Engineer: The binder covers a largely helical surface of TraR, a conjugal transfer protein from Rheinheimera, where charged side chains surround a patch of leucines.

The target, possibly one domain of the protein: MPLHTTQYYQQKLELELAQIQQKIISCLQQSHDSDYLLLAKKLQADSVMKWPELMSGVFSEQLKDYRHRLEQLEASLSQIQIGLYGYCADCEAELSAELLELDPAQQRCNRCRKS

The starting nanobody, numbered sequentially rather than by an antibody scheme: QVQLVESGGSLVQPGGSLRLSCAASGRDFFILIMGWFRQAPGKEREFVAAINWHSGGTNYADSAKGRFTLSRDNTKNTVYLQMNSLKPDDTAVYYCAAARKGGGFREESDYDYWGQGTQVTVSS

Folding the sequences together gives this model.
Amino acid sequence: MPLHTTQYYQQKLELELAQIQQKIISCLQQSHDSDYLLLAKKLQADSVMKWPELMSGVFSEQLKDYRHRLEQLEASLSQIQIGLYGYCADCEAELSAELLELDPAQQRCNRCRKS
Amino acid sequence: QVQLVESGGSLVQPGGSLRLSCAASGRDFFILIMGWFRQAPGKEREFVAAINWHSGGTNYADSAKGRFTLSRDNTKNTVYLQMNSLKPDDTAVYYCAAARKGGGFREESDYDYWGQGTQVTVSS
């Protein structure tokens, strides 16, 4: 059972999402790559929900990791919207409070994650 | 690639305190979870504590709860492990570790990068 309300986790997820967005833009703008500078402008003009798709062609491992984290954050926010937050995406078991406290964007329990 | 460098390990008397640091450096890296592990002579490396780099959420092993505090300074890319009320059983090499992706945090296999370790010795 989570230790906090869904609203608490939503606020944590939204805060991290904003931080990750800022870091992505900074990374792209510092690259000196014209394609990445153009990507930064496209991202700033679009909904964050489109960012993972728009970033599908990045080659930087750092940017791929940011893209993956965005996907996790957005998936967790979607689960909140539909009332499924806090359950494993694979087996539907409740995620442990210790797991969600450390990583509010966790989608899978330890058992399902290991496969 | 990221490099992790631990510091602050020392000889201390029982009941004493130490503060360990782990500084992350490198180009084009992402860290989600920072962790501390320790390995006493003749034992396997064991989990001590972990912190989410972004949310600040923490988790502590039972042996560390109430005595150790993990904190972060994101402006210096550094985490700190404040260890109080040290006991001889805390004698070990302490390793900093970093994970790029979420999920588990208690096992060595959950982490992508490791420091070289810093020796903590608690003896009278």
């Amino acid at each position: 059972m989570p230790l906090h309300t869904t609203q608490y986790y939503q606020q944590k997820l939204e805060l991290e999402l904003a931080q990750i967005q800022q870091k992505i833009i900074s990374c792209l703008q510092q690259s000196h790559d014209s394609d990445y500078l153009l990507l930064a402008k496209k991202l700033q003009a679009d909904s964050v929900m489109k960012w993972p798709e728009l970033m599908s062609g990045v080659f930087s491992e750092q940017l791929k990791d940011y893209r993956h984290r965005l996907e996790q954050l957005e998936a967790s926010l979607s689960q909140i919207q539909i009332g499924l937050y806090g359950y494993c995406a694979d087996c539907e078991a409740e995620l442990s409070a210790e797991l969600l406290e450390l990583d509010p964007a966790q989608q899978r329990c330890n058992r399902c994650r290991k496969s | 690639q990221v490099q992790l460098v631990e510091s602050g390990g020392s000889l201390v008397q029982p009941g004493g305190s130490l503060r360990l640091s782990c500084a992350a450096s490198g180009r084009d890296f992402f860290i989600l979870i920072m962790g501390w592990f320790r390995q006493a002579p003749g034992k396997e490396r064991e989990f001590v504590a972990a912190i989410n780099w972004h949310s600040g959420g923490t988790n502590y092993a039972d042996s560390a709860k109430g005595r150790f505090t993990l904190s972060r300074d994101n402006t210096k890319n550094t985490v700190y492990l404040q260890m109080n009320s040290l006991k001889p059983d805390d004698t070990a090499v302490y390793y900093c570790a970093a994970a790029r992706k979420g999920g588990g945090f208690r096992e060595e296999s959950d982490y992508d990068y490791w420091g070289q370790g810093t020796q903590v010795t608690v003896s009278s």

Analyst: All structures and outcomes here are computed, with each effect judged from a predicted interface rather than measured.

Engineer: What does lysine 101 to glycine do in the binder's CDR3?

Analyst: It ranks about the same. Contact with target His68 disappears, while binder Asp28 gains hydrogen bonds to target Ser60 and Gln62, perhaps compensating. The starting sequence remains the working design.

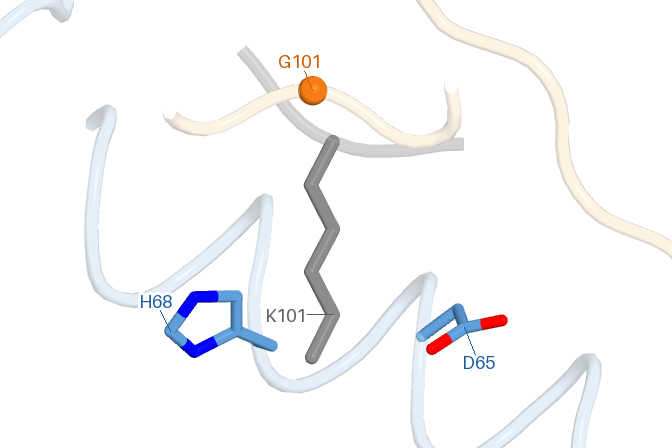
Lysine 101 to glycine near target Asp65 and His68, with the old side chain gray, the new orange and the target blue. Each close-up shows one of several predicted models, with close polar atoms joined by dashes; a bond that most other predictions lack is treated as absent in the text.

Engineer: And glutamate 107 to alanine, in the same loop?

Analyst: The ranking hardly moves, so Glu107 stays. Its salt bridge to target Lys114 seems dispensable, as charge pairs exposed to water often are.

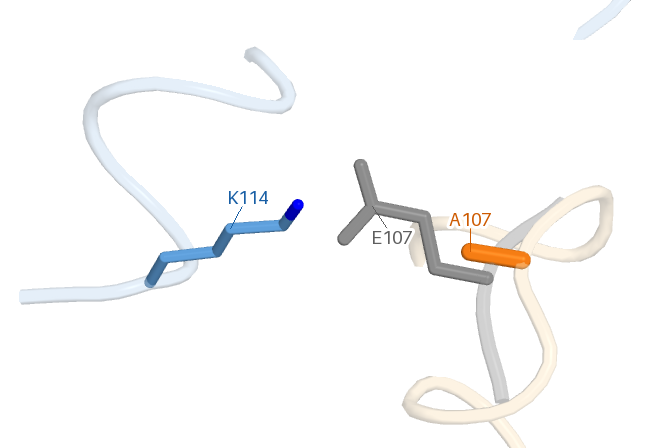
Glutamate 107 to alanine near target Lys114.

Engineer: What about asparagine 52 to phenylalanine, in CDR2?

Analyst: That ranks far worse. Asn52 rests against target Leu102 and hydrogen-bonds to its backbone. Phenylalanine's ring cannot make that bond, which may be why no reliable complex emerges.

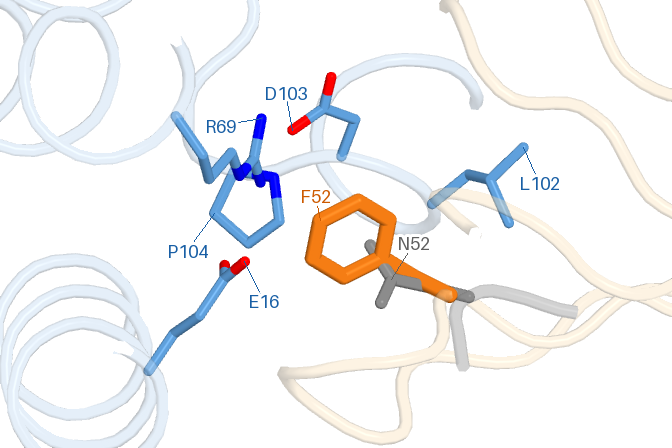
Asparagine 52 to phenylalanine near target Glu16, Arg69 and Leu102.

Engineer: Isoleucine 33 to alanine, in CDR1?

Analyst: It ranks worse. Alanine loses isoleucine's contact with target Leu102, and binder Phe105 comes off target Leu99. Binder Asn59 now meets Leu102, but apparently cannot replace the hydrophobic cover.

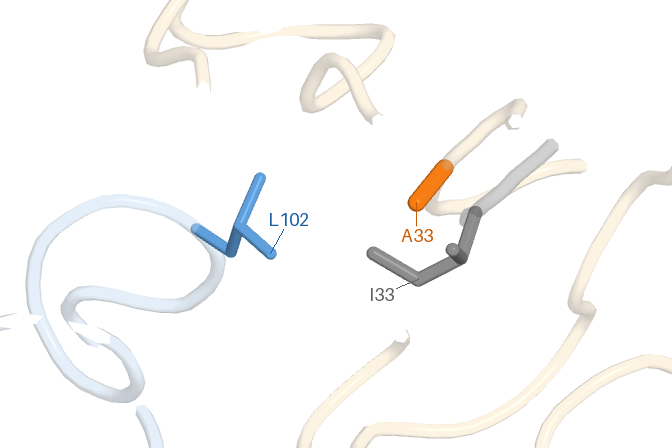
Isoleucine 33 to alanine near target Leu102.

Engineer: How does aspartate 28 to threonine fare, also in CDR1?

Analyst: Far worse, with the binder's placement left uncertain. Asp28 only grazes target Gln62, so its contacts don't explain the drop.

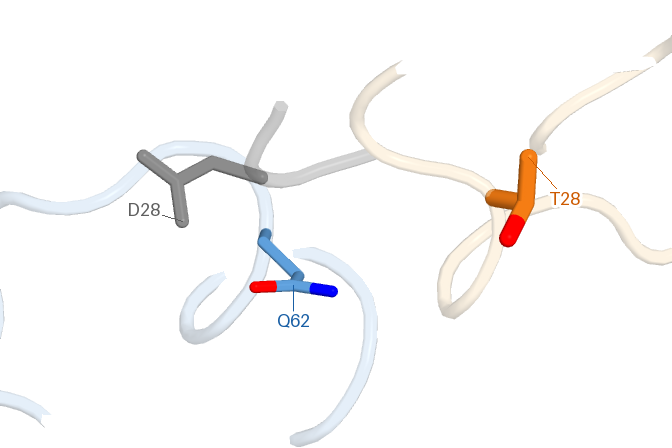
Aspartate 28 to threonine, overlaid on the earlier pose near target Gln62.

Engineer: Suppose asparagine 52 to phenylalanine comes with arginine 106 to lysine and aspartate 110 to tyrosine in CDR3?

Analyst: The trio ranks far worse and has no dependable pose. Arg106 and Asp110 normally form salt bridges with target Glu98 and Arg113, respectively. Phe52 alone does similar damage, so the CDR3 mutations cannot be judged.

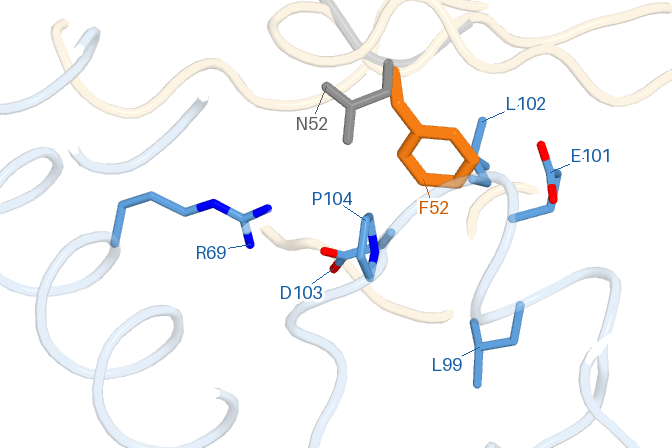
Asparagine 52 to phenylalanine, overlaid on the earlier pose near target Leu102 and Asp103.

Engineer: And alanine 50 to valine, asparagine 52 to phenylalanine and glycine 104 to glutamate?

Analyst: Again the ranking is far worse, and the docking is unresolved. In the working design, CDR2's Ala50 sits against target Leu102, and CDR3's Gly104 brushes target Asn110 and Arg113. Phe52 could account for the whole result.

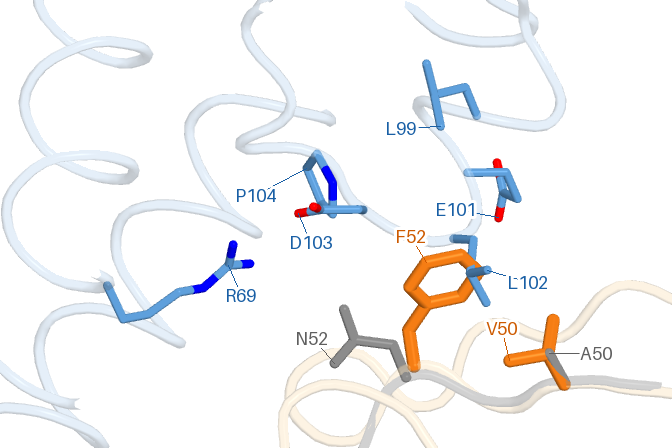
Asparagine 52 to phenylalanine and alanine 50 to valine, overlaid on the earlier pose near target Leu99 and Leu102.

Engineer: What of glycine 57 to glutamate and threonine 58 to tyrosine in CDR2, plus arginine 106 to leucine?

Analyst: Together they rank far worse, without a trustworthy complex. Gly57 and Thr58 skim target Glu101 and Leu102, so Glu57 might meet a like charge, while Leu106 cannot pair with target Glu98. This round doesn't separate those possibilities.

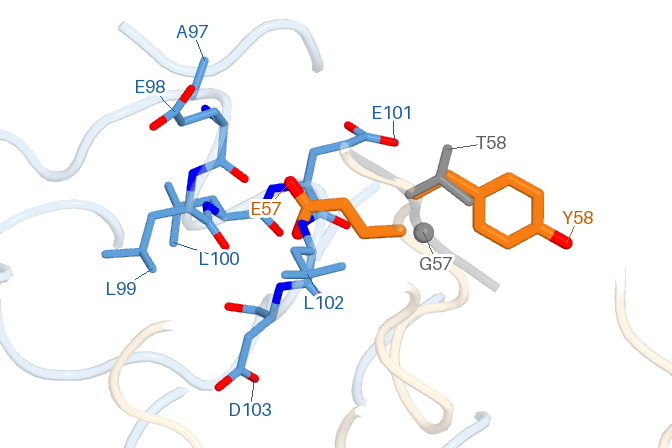
Glycine 57 to glutamate and threonine 58 to tyrosine, overlaid on the earlier pose near target Glu101 and Leu102.

Engineer: Histidine 54 to tyrosine, in CDR2?

Analyst: This ranks better and joins the working design. Histidine lies against target Glu16 and Lys23. Tyrosine contacts Glu16, Gln19 and Ile20 instead, with a backbone hydrogen bond to Gln19. The larger ring plausibly fits this helix better, although binder Phe105 loses touch with target Leu99.

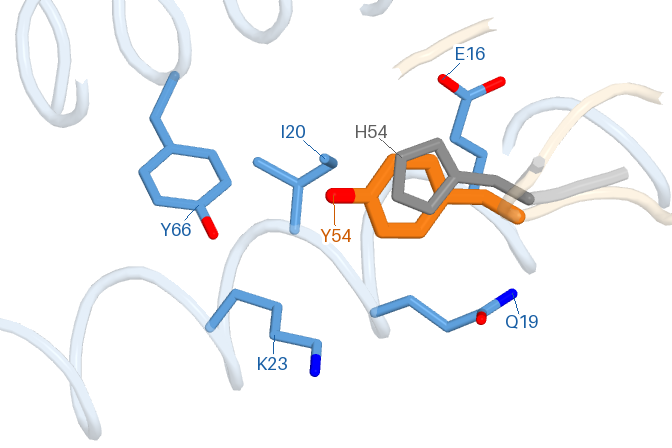
Histidine 54 to tyrosine near target Glu16, Gln19, Ile20 and Lys23.

Engineer: And next door, serine 55 to asparagine?

Analyst: It also ranks better and is kept. Serine has a backbone hydrogen bond to target Lys12, whereas asparagine nestles against Lys12, Leu15 and Glu16 and hydrogen-bonds to Glu16. The amide's longer reach seems to outweigh losing binder Ala50's contact with target Leu102 and binder Asp110's salt bridge.

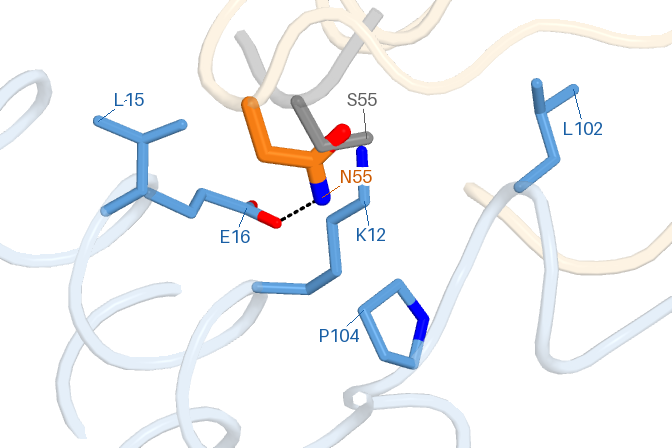
Serine 55 to asparagine near target Lys12, Leu15 and Glu16.

Engineer: How about asparagine 52 to tyrosine?

Analyst: The design ranks far worse and finds no convincing placement. Asn52 by now hydrogen-bonds to both target Glu16 and the Leu102 backbone. A hydroxyl on a bulky ring probably cannot reproduce that geometry.

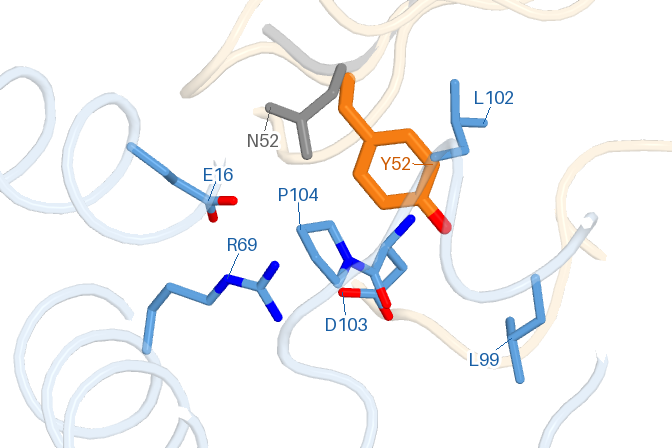
Asparagine 52 to tyrosine, overlaid on the earlier pose near target Glu16 and Leu102.

Engineer: What happens with isoleucine 33 to phenylalanine, plus arginine 100 to threonine and serine 109 to glutamate in CDR3?

Analyst: The combination ranks better and becomes the working design. Phe33 extends isoleucine's contact with target Leu102 to Leu99 and Asp103. Thr100 gives up the salt bridge to target Asp65, and Glu109 makes a backbone hydrogen bond to target Arg113, where serine had no stable contact.

The pose also shifts. Binder Asp28 and Phe29 lose their hydrogen bonds around target Gln62, and binder Arg27 forms salt bridges with target Glu61 and Asp65. No single mutation can take the credit.

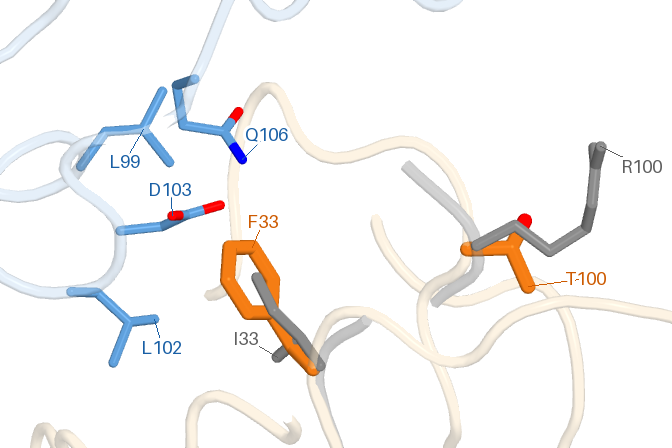
Isoleucine 33 to phenylalanine and arginine 100 to threonine near target Leu99, Leu102 and Asp103, with the old binder overlaid on the new pose.

Engineer: And asparagine 52 to serine, asparagine 55 to histidine and phenylalanine 105 to tyrosine?

Analyst: That set ranks far worse, its pose uncertain. It alters Asn52's bond to the target Leu102 backbone, Asn55's bond to target Glu16, and Phe105's cover of target Glu98, Leu99 and Leu102. Any of these could be responsible.

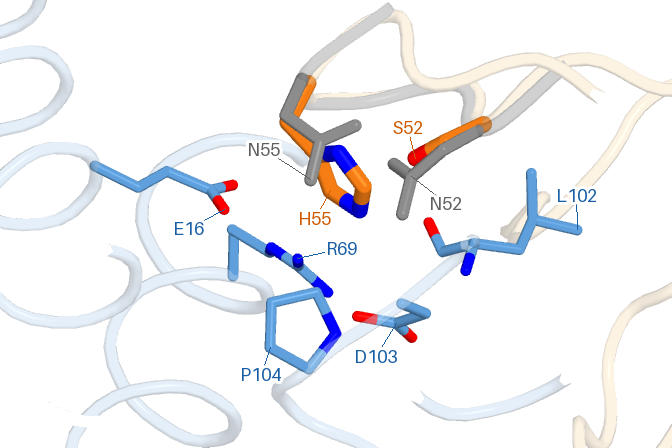
Asparagine 55 to histidine and asparagine 52 to serine, overlaid on the earlier pose near target Glu16 and Leu102.

Engineer: Asparagine 52 to glutamate?

Analyst: Far worse in rank, with no credible docking. Glutamate is longer, charged and lacks asparagine's donor group. Taken with the other replacements, this suggests the target Leu102 backbone needs a compact, neutral amide beside it.

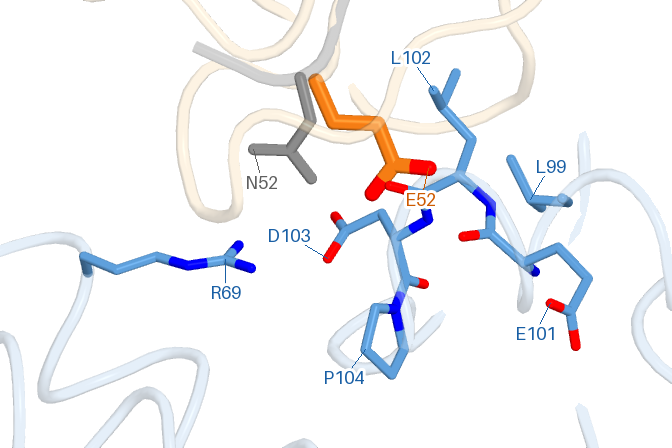
Asparagine 52 to glutamate, overlaid on the earlier pose near target Glu101, Leu102 and Asp103.

Engineer: What does phenylalanine 33 to threonine do?

Analyst: It ranks far worse. The ring's broad contact with target Leu99, Leu102 and Asp103 shrinks to a faint touch on Leu102, and binder Arg27 loses its salt bridges. As with alanine, a small side chain seems to leave the leucines poorly covered.

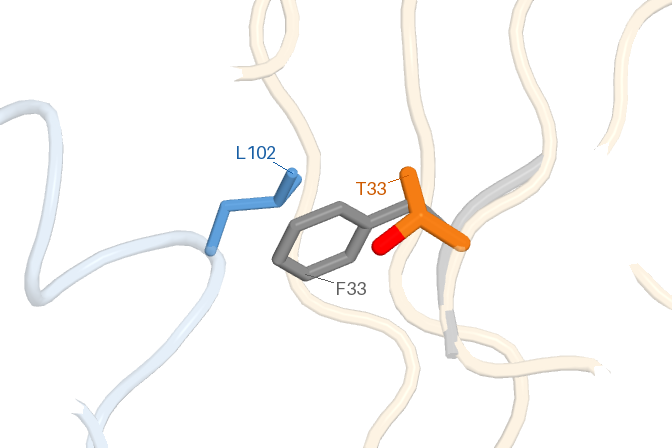
Phenylalanine 33 to threonine near target Leu102, with the old binder overlaid on the new pose.

Engineer: Glycine 104 to phenylalanine?

Analyst: This one ranks worse. Glycine lies lightly against target Leu99, Asn110 and Arg113, whereas the ring presses on Arg108, Cys109, Asn110 and Arg113. The pose shifts, bringing binder Phe30 onto target Tyr66 and Arg69 but breaking binder Arg27's salt bridges. The added bulk may displace a better arrangement.

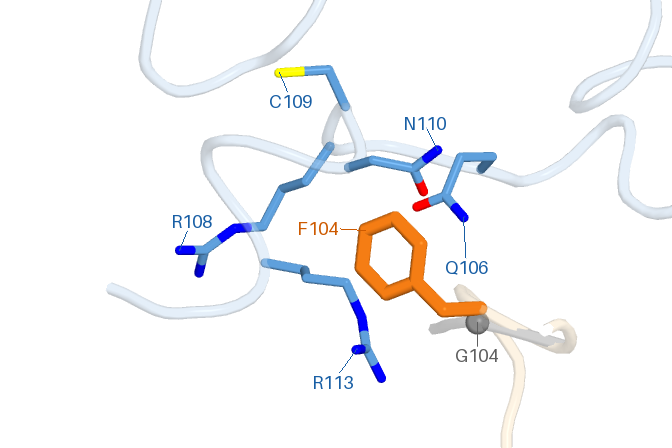
Glycine 104 to phenylalanine near target Arg108, Cys109, Asn110 and Arg113, with the old binder overlaid on the new pose.

Engineer: And leucine 32 to alanine, in CDR1?

Analyst: The rank is essentially unchanged, so Leu32 stays. It has only glancing contact with target Arg69, Gln72, Asp103 and Gln106, so alanine gives up little, and binder Asn52 gains contact with Asp103.

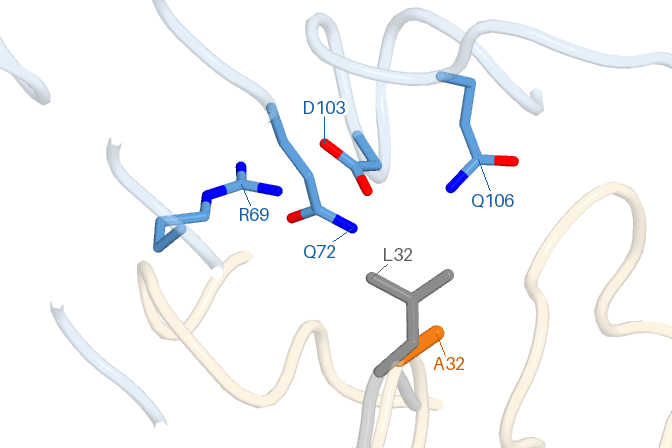
Leucine 32 to alanine near target Arg69, Gln72, Asp103 and Gln106.

Engineer: Where does that leave the design?

Analyst: The best overall carries Phe33, Tyr54, Asn55, Thr100 and Glu109. It ranks far better than the start, with a confidently predicted interface.

Its sequence: QVQLVESGGSLVQPGGSLRLSCAASGRDFFILFMGWFRQAPGKEREFVAAINWYNGGTNYADSAKGRFTLSRDNTKNTVYLQMNSLKPDDTAVYYCAAATKGGGFREEEDYDYWGQGTQVTVSS

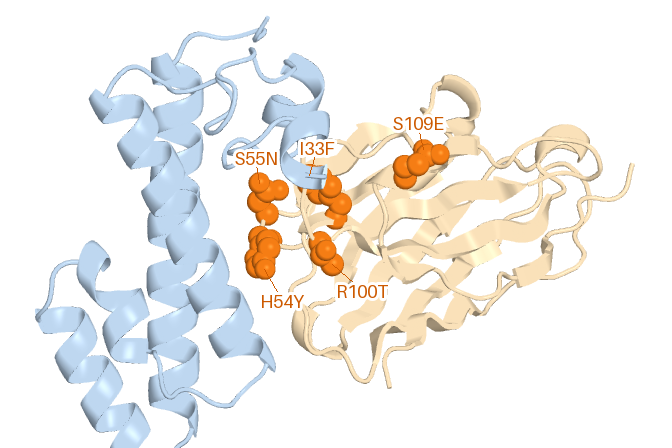
The whole final complex, with the target pale blue, the binder pale orange and side chains that differ from the start as orange spheres.

Engineer: What does this target want from a binder?

Analyst: The predictions favor large hydrophobic side chains over target Leu99 and Leu102, supplied by binder Phe33 and Phe105, with Asn52 bonding to the Leu102 backbone. They also favor an amide at binder position 55 for target Glu16, and tyrosine at 54, which ends up against target Asp65 and Arg69.

Around that core, binder Arg27 pairs with target Glu61 and Asp65, binder Arg106 with target Glu98, and binder Asp110 with target Arg113, though none is tested alone. Binder positions 32, 101 and 107 tolerate smaller residues. The predictions argue against replacing Asn52, shrinking position 33, adding a ring at 104 or putting threonine at 28.